Designing a minibinder against an InsJ-like helix-turn-helix protein

Target sequence: MEHKRPDYKRIYNDIIAEKYPHKSADCQGILEKKELSVLDIIKLNTLIFDNKDKETKVFNNRHRSYNKSGILEILDYQKKNKLNNTEVASHFNLSRSTITKWKKLFLQTRV

Starting binder sequence: SSEEELEEALQEYYEKARELFLLMKSKGSSPKSIAKAKKRYKKAKKKAKRLQKANPNASVAASVLMRALLRAFPFN

A model of the two together, with the target as the first chain:
């Protein structure tokens, strides 16, 4: 059974080219990657729509759930950068308890 | 799954939003073609919004994309 996932790289390339061409240079490094991680998608939205937007700030606070691959990328980022749970949570606008919950879910279920 | 349904709906919403945008940008597009594309866009947008409300914590990537589409393609 086929599942049609969003082509995030193409979608963001199109949005920037058609609506926000002045943001192209800021986003180029991210969009040149072969595949975009959840972290990359979050960064793209911040760059394109600017942190000045009150709605973007509220959005980041309310959307704390991630799919499995995005969670693993955040935990890998924490490991590679030697961050404690509080530091990594702050970096991605998450709570420390969210990081703790993710570690319990994914480290306990390694098979 | 509900996450997969949301992701599929977001891809469709994007496709219809872009189709409508390009038709409105083109000088040769008929009012009938634009109206048809707008109807498809509204249907896809409503479905994606409904599925997101049903799964507010299903995926951050999907939620971020929904917001991006709403801001990039603000059609009535």
């Amino acid at each position: 059974m086929e599942h049609k996932r969003p082509d995030y790289k193409r979608i963001y390339n199109d949005i920037i080219a058609e609506k926000y061409p002045h943001k192209s240079a800021d986003c180029q490094g991210i969009l040149e990657k072969k595949e975009l991680s959840v972290l990359d998608i979050i960064k793209l939205n911040t760059l394109i729509f600017d942190n000045k937007d009150k709605e973007t700030k509220v959005f980041n606070n309310r959307h704390r759930s991630y799919n499995k691959s995005g969670i693993l990328e955040i935990l890998d980022y924490q490991k590679k950068n030697k961050l404690n749970n509080t530091e990594v949570a702050s970096h991605f606008n998450l709570s420390r308890s969210t990081i703790t919950k993710w570690k319990k879910l994914f480290l306990q279920t390694r098979v | 799954s509900s996450e997969e349904e949301l992701e599929e709906a977001l891809q469709e919403y994007y496709e219809k939003a872009r189709e409508l945008f390009l038709l409105m940008k083109s000088k040769g597009s008929s009012p009938k073609s634009i109206a048809k594309a707008k109807k498809r866009y509204k249907k896809a947008k409503k479905k994606a919004k409904r599925l997101q409300k049903a799964n507010p914590n299903a995926s951050v990537a999907a939620s971020v994309l929904m917001r991006a589409l709403l801001r990039a393609f603000p059609f009535n």

The target is an insertion element IS150 protein InsJ-like helix-turn-helix domain-containing protein from Flavobacteriales, or possibly one domain of it. The binder has 76 residues. Its first helix runs along a largely polar stretch of the target, from His3, Lys4 and Arg5 to Asp14, Glu18 and Lys19. Its third helix lies on a more hydrophobic surface that includes target Tyr8, Ile11, Tyr12, Ile15, Ile42 and Phe49. Every structure here is a prediction, and every binding outcome is inferred from those structures without measurement.

Step 1. The edit is arginine in place of Lys47, a residue of the binder's second helix with no stable contact to the target. Predicted affinity is essentially unchanged, and the starting design remains the best design so far. Arginine makes no lasting contact either, so this probably just trades one positive side chain for another outside the interface.

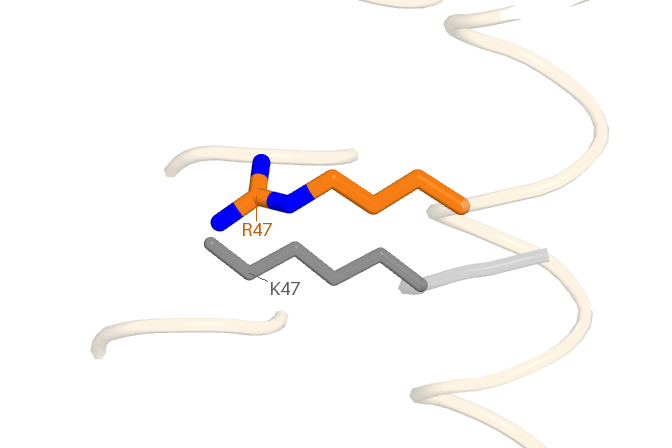
Arginine in place of binder Lys47, with the old side chain gray and the new one orange; target residues, blue in close-ups, are too distant to appear here. The close-ups each come from a single predicted structure, whose polar contacts are dashed; the discussion ignores those that don't recur across predictions.

Step 2. Lysine goes in place of binder Ala35, also in the second helix and also without a regular partner on the target. Computed binding holds level, and alanine stays. Even with its extra length and charge, the lysine does not engage the target.

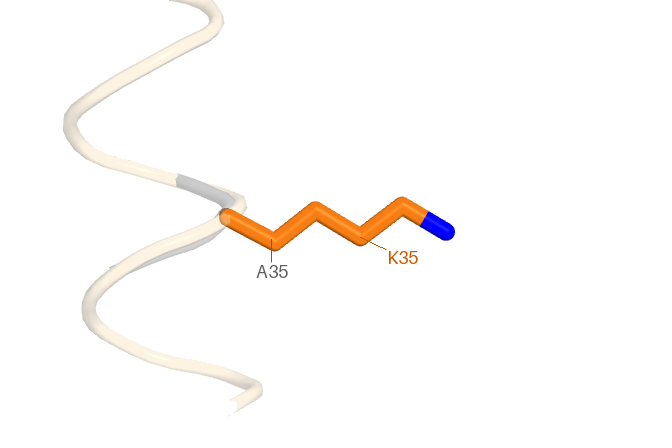
Lysine in place of binder Ala35, with the old binder overlaid on the new pose and no target residue near enough to draw.

Step 3. Next comes lysine in place of Ser26, a binder loop residue that has no consistent hold on the target. The edit is predicted to be tolerated, without a gain, and is not kept. The added charge finds no target partner, which likely explains the flat result.

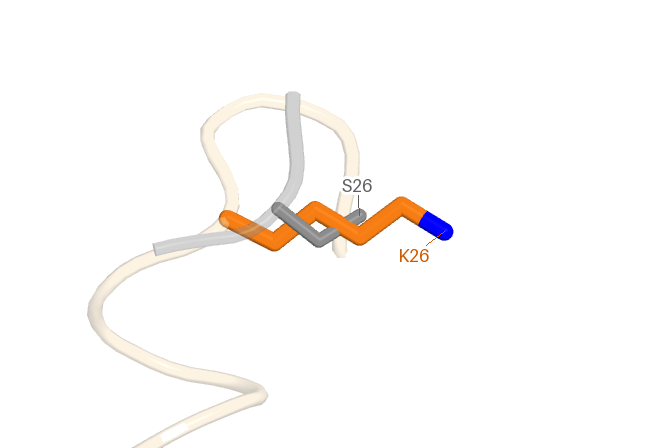
Lysine in place of binder Ser26, with no target residue within drawing range.

Step 4. In the binder's first helix, asparagine goes in place of Glu15, which at this stage makes no persistent target contact. The variant performs about the same in silico, so glutamate is retained. Asparagine forms no steady contact either, suggesting that the negative charge matters little in this design.

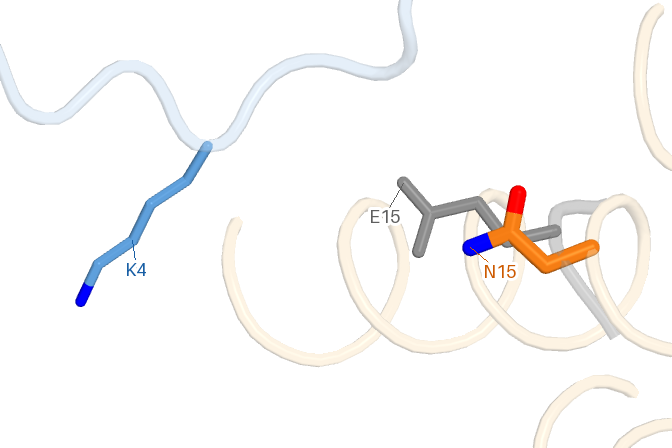
Asparagine in place of binder Glu15, shown with target Lys4.

Step 5. The edit is alanine in place of binder Glu8, which rests against target His3 and Lys4 from the first helix. There is no clear predicted gain or loss, and the edit is set aside. Alanine only grazes those residues, while binder Arg18 picks up contact with target Glu18. The glutamate's packing may be worth little, or the new contact may offset its loss.

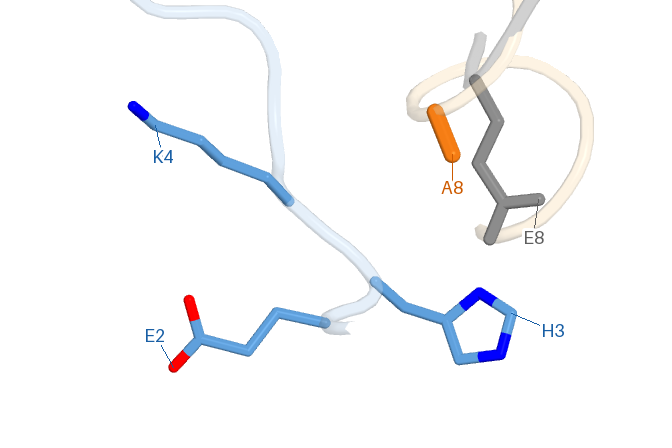
Alanine in place of binder Glu8, beside target Glu2, His3 and Lys4.

Step 6. In the third helix, leucine goes in place of binder Val64, which sits against target Asn45. Predicted affinity increases, and this becomes the best design so far. Leu64 keeps the Asn45 contact and also reaches target Ile41 and Ile42. Being one carbon longer, leucine probably covers hydrophobic surface that valine leaves open.

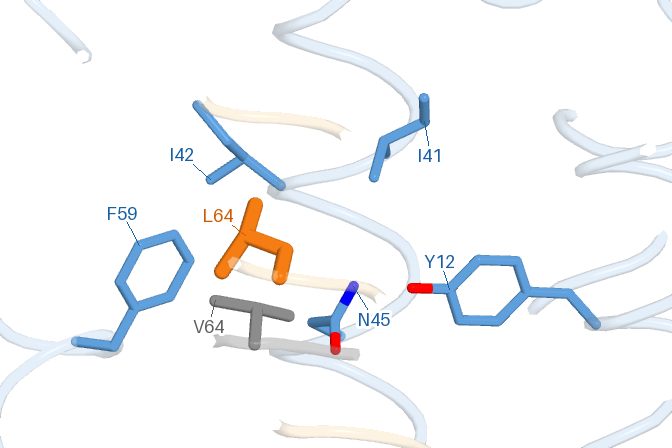
Leucine in place of binder Val64, among target Tyr12, Ile41, Ile42, Asn45 and Phe59.

Step 7. With Leu64 carried forward, the edit is tryptophan in place of binder Ala62, a third-helix residue whose backbone hydrogen-bonds to target Tyr8. Computed binding goes down, and alanine stays. Trp62 still has a hydrogen bond to Tyr8 but gains no other partner. The contacts do not explain the loss, though the large ring may be awkward to accommodate.

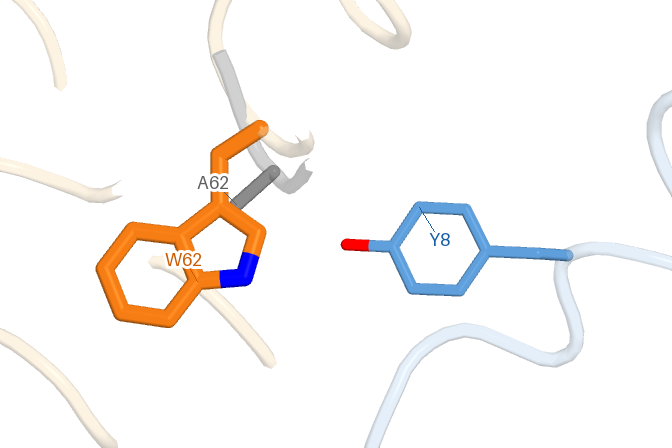
Tryptophan in place of binder Ala62, next to target Tyr8.

Step 8. Two binder edits come together: lysine in place of Glu15 and serine in place of Ala72. Glu15 now brushes target Arg10, while Ala72, at the end of the third helix, lies on target Ile15 and hydrogen-bonds through its backbone to target Lys19. Predicted affinity stays about level, and neither edit is kept. Lys15 has no stable partner. Ser72 retains the backbone bond and exchanges the Ile15 packing for a hydrogen bond to target Tyr20, and binder Glu4 stops packing against target His3. These changes may cancel, but the effects of the two edits cannot be separated.

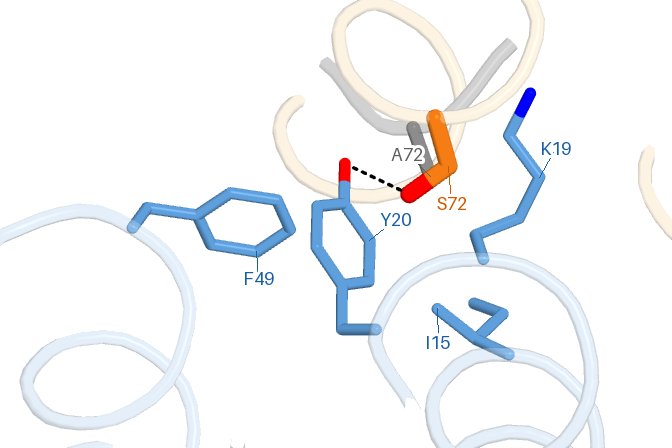
Serine in place of binder Ala72, with target Ile15, Lys19, Tyr20 and Phe49.

Step 9. Asparagine goes in place of binder Ala68, which nestles against target Tyr12 and Phe49 from the third helix. The edit is predicted to be damaging and is dropped. Asn68 still touches both aromatic residues and adds hydrogen bonds to target Tyr12 and Asn45. An amide must shed water to enter an interface, and the new bonds may not repay that cost or the crowding of a spot that suits a methyl group.

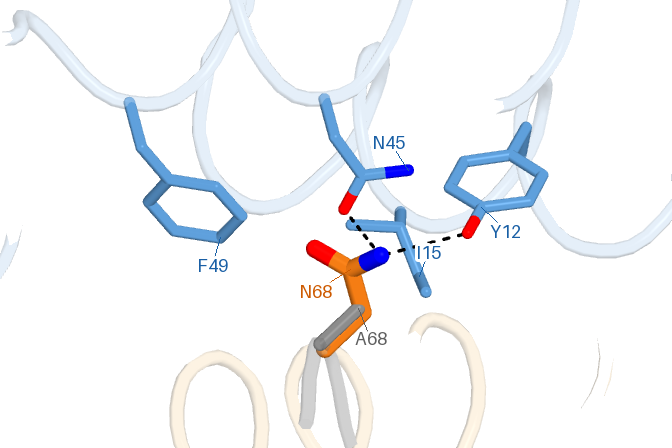
Asparagine in place of binder Ala68, with target Tyr12, Ile15, Asn45 and Phe49.

Step 10. The edit is isoleucine in place of binder Leu69, a third-helix residue in only glancing contact with target Ile11 and Ile15. Computed binding hardly moves, and leucine remains. Isoleucine has no consistent target contact, so the light touch it gives up probably contributes little.

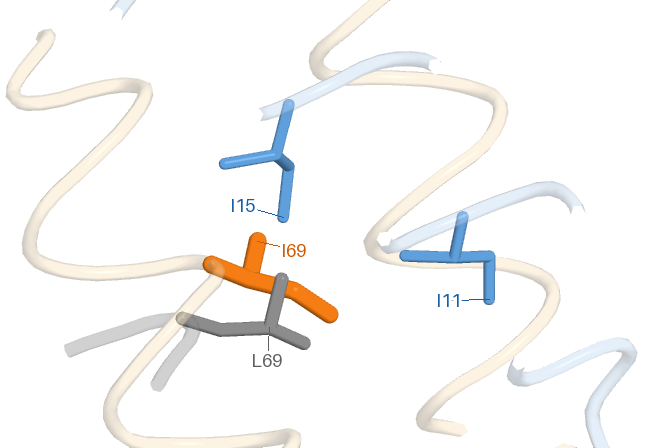
Isoleucine in place of binder Leu69, shown with target Ile11 and Ile15.

Step 11. In the loop after the third helix, tyrosine goes in place of binder Phe73, which leans on target Ile15. The result is a predicted gain, and Tyr73 joins Leu64 in the best design so far. Tyrosine leans on the same Ile15, so the contacts offer no clear reason. Its hydroxyl may suit the border between hydrophobic and charged surface, although it makes no steady hydrogen bond to the target at this step.

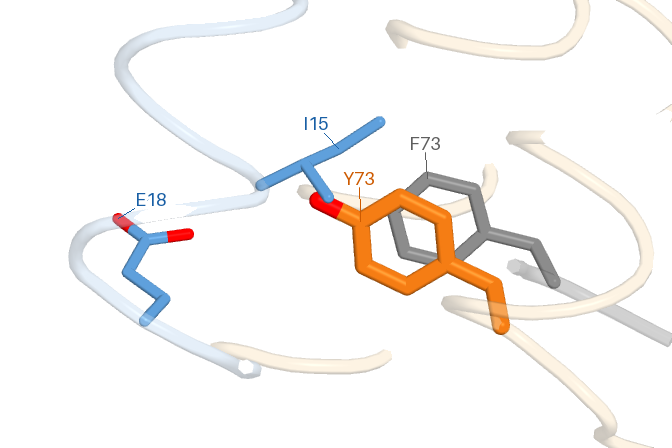
Tyrosine in place of binder Phe73, near target Ile15 and Glu18.

Step 12. In the first helix, tyrosine goes in place of binder Phe21, which lies against target Glu18 and Lys19. The edit is predicted to be neutral, and phenylalanine stays. Tyr21 preserves that packing and adds a hydrogen bond to the backbone of Glu18. Such a bond may merely replace one to water, with little net benefit.

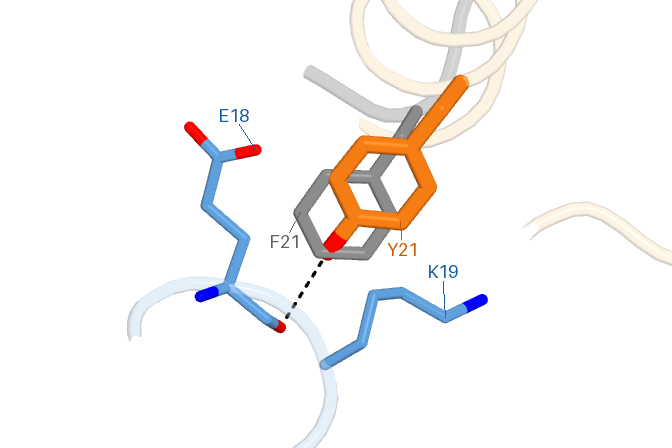
Tyrosine in place of binder Phe21, near target Glu18 and Lys19.

Step 13. The edit is isoleucine in place of binder Leu65, which projects from the third helix among target Pro6, Tyr8, Ile11 and Tyr12. Predicted affinity decreases, and leucine is retained. Ile65 loses Pro6 while keeping the others, and binder Tyr73 gains a hydrogen bond to target Glu18. Since the two side chains are hydrophobic isomers, shape is the likely cause: branching next to the backbone seems to fill this pocket less well.

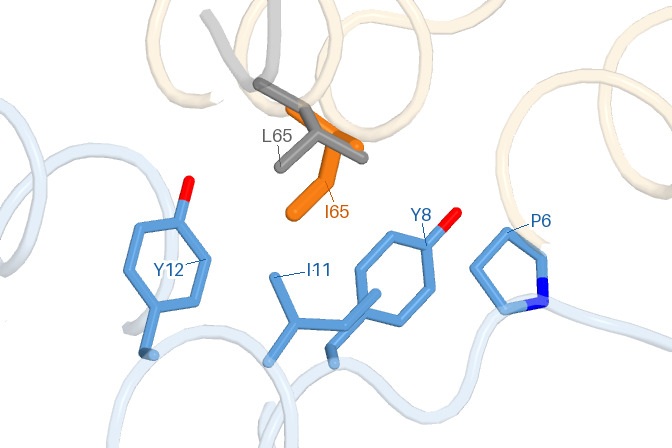
Isoleucine in place of binder Leu65, among target Pro6, Tyr8, Ile11 and Tyr12.

Step 14. This step combines tryptophan in place of binder Phe21 with glutamine in place of binder Leu65. Phe21 touches target Glu18 and Lys19, and Leu65 occupies the pocket just described. The pair brings a large predicted loss and is discarded. Trp21 keeps the same partners, but Gln65 holds only target Pro6 and Tyr8, losing Ile11 and Tyr12. Binder Tyr73 shifts its packing from target Ile15 to Lys19, and binder Glu8 loses a hydrogen bond to target His3. A polar amide in a hydrophobic pocket is a plausible cause, though the tryptophan may share responsibility.

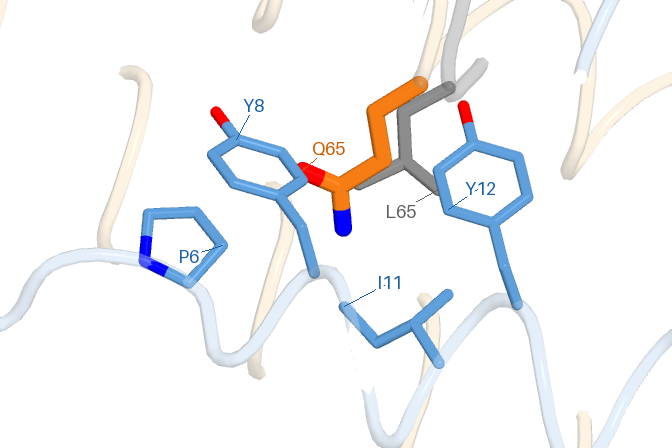
Glutamine in place of binder Leu65, among target Pro6, Tyr8, Ile11 and Tyr12.

Step 15. The binder's first helix receives serine in place of Glu8 and histidine in place of Arg18. Glu8 touches target His3 and Lys4 and hydrogen-bonds to His3. Arg18 rests on target Asp14 and forms salt bridges with it and Glu18, but also sits near the positive charge of target Arg10. The variant outperforms the best design so far in silico, and both edits are carried forward. Ser8 hydrogen-bonds to the backbone of Lys4, while His18 stays against Asp14 and hydrogen-bonds to Glu18. Binder Tyr73 gains a hydrogen bond to target Glu18 and contact with Lys19, and binder Glu7 loses its salt bridge to target Arg5. Relief of repulsion from Arg10 may help, as may the new hydrogen bonds, but neither edit can be credited alone.

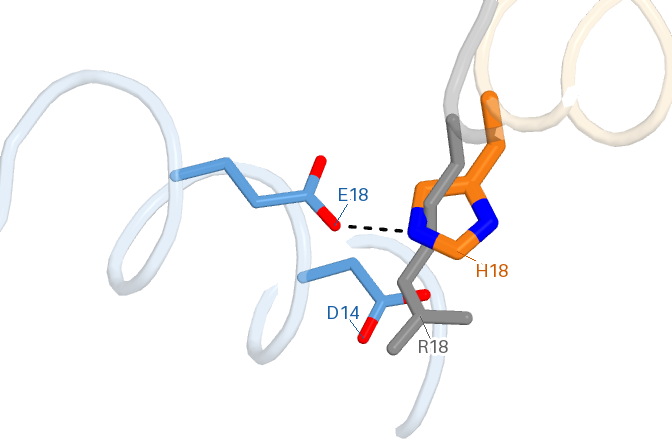
Histidine in place of binder Arg18, with target Asp14 and Glu18.

Step 16. The binder's second helix receives serine in place of Lys32 and aspartate in place of Ser33, where neither original residue has a lasting target contact. Computed binding is about the same, and the edits are not kept. The new residues also stay out of the interface, which probably explains the result. Binder Leu64 gains contact with target Phe59, with no evident benefit.

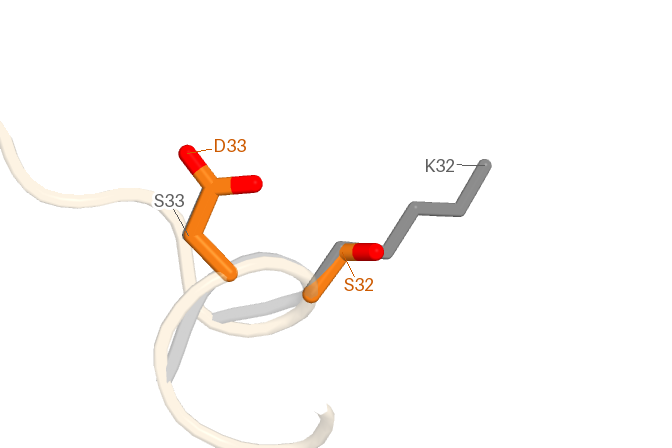
Serine in place of binder Lys32 and aspartate in place of binder Ser33, with the old binder overlaid on the new pose and no target residue near enough to draw.

The best design overall comes from step 15 and carries Ser8, His18, Leu64 and Tyr73. It far outperforms the starting design in silico, and its interface is predicted with confidence.

Final binder sequence: SSEEELESALQEYYEKAHELFLLMKSKGSSPKSIAKAKKRYKKAKKKAKRLQKANPNASVAASLLMRALLRAYPFN

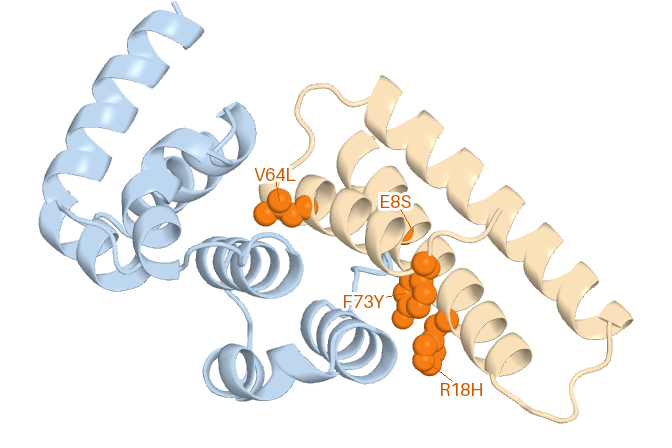
The final complex, with the target pale blue, the binder pale orange and the side chains that differ from the start as orange spheres.

Against this target, the predictions favor a third helix with closely fitted hydrophobic side chains. Binder position 65 prefers leucine in the pocket of target Pro6, Tyr8, Ile11 and Tyr12, and position 64 prefers leucine to valine, reaching target Ile41 and Ile42. Alanine suits binder positions 62 and 68, beside the target's aromatic residues. Just beyond the helix, tyrosine is favored at position 73, where it meets target Ile15, Glu18 and Lys19.

Along the first helix, the predictions favor Ser8 and His18 as a pair, offering compact hydrogen-bonding groups to the backbone of target Lys4 and to Glu18. Phenylalanine or tyrosine serves at binder position 21. Binder Glu7, Gln11, Tyr14, Val60 and Ala61 also line the interface, but their preferences are untested.

The predictions argue against a bulky ring at binder position 62, an amide at 68, and isoleucine or, less certainly, glutamine at 65. An added hydrogen bond does not by itself raise predicted affinity, and the edits away from the interface, in the second helix and the loop before it, leave computed binding about where it was.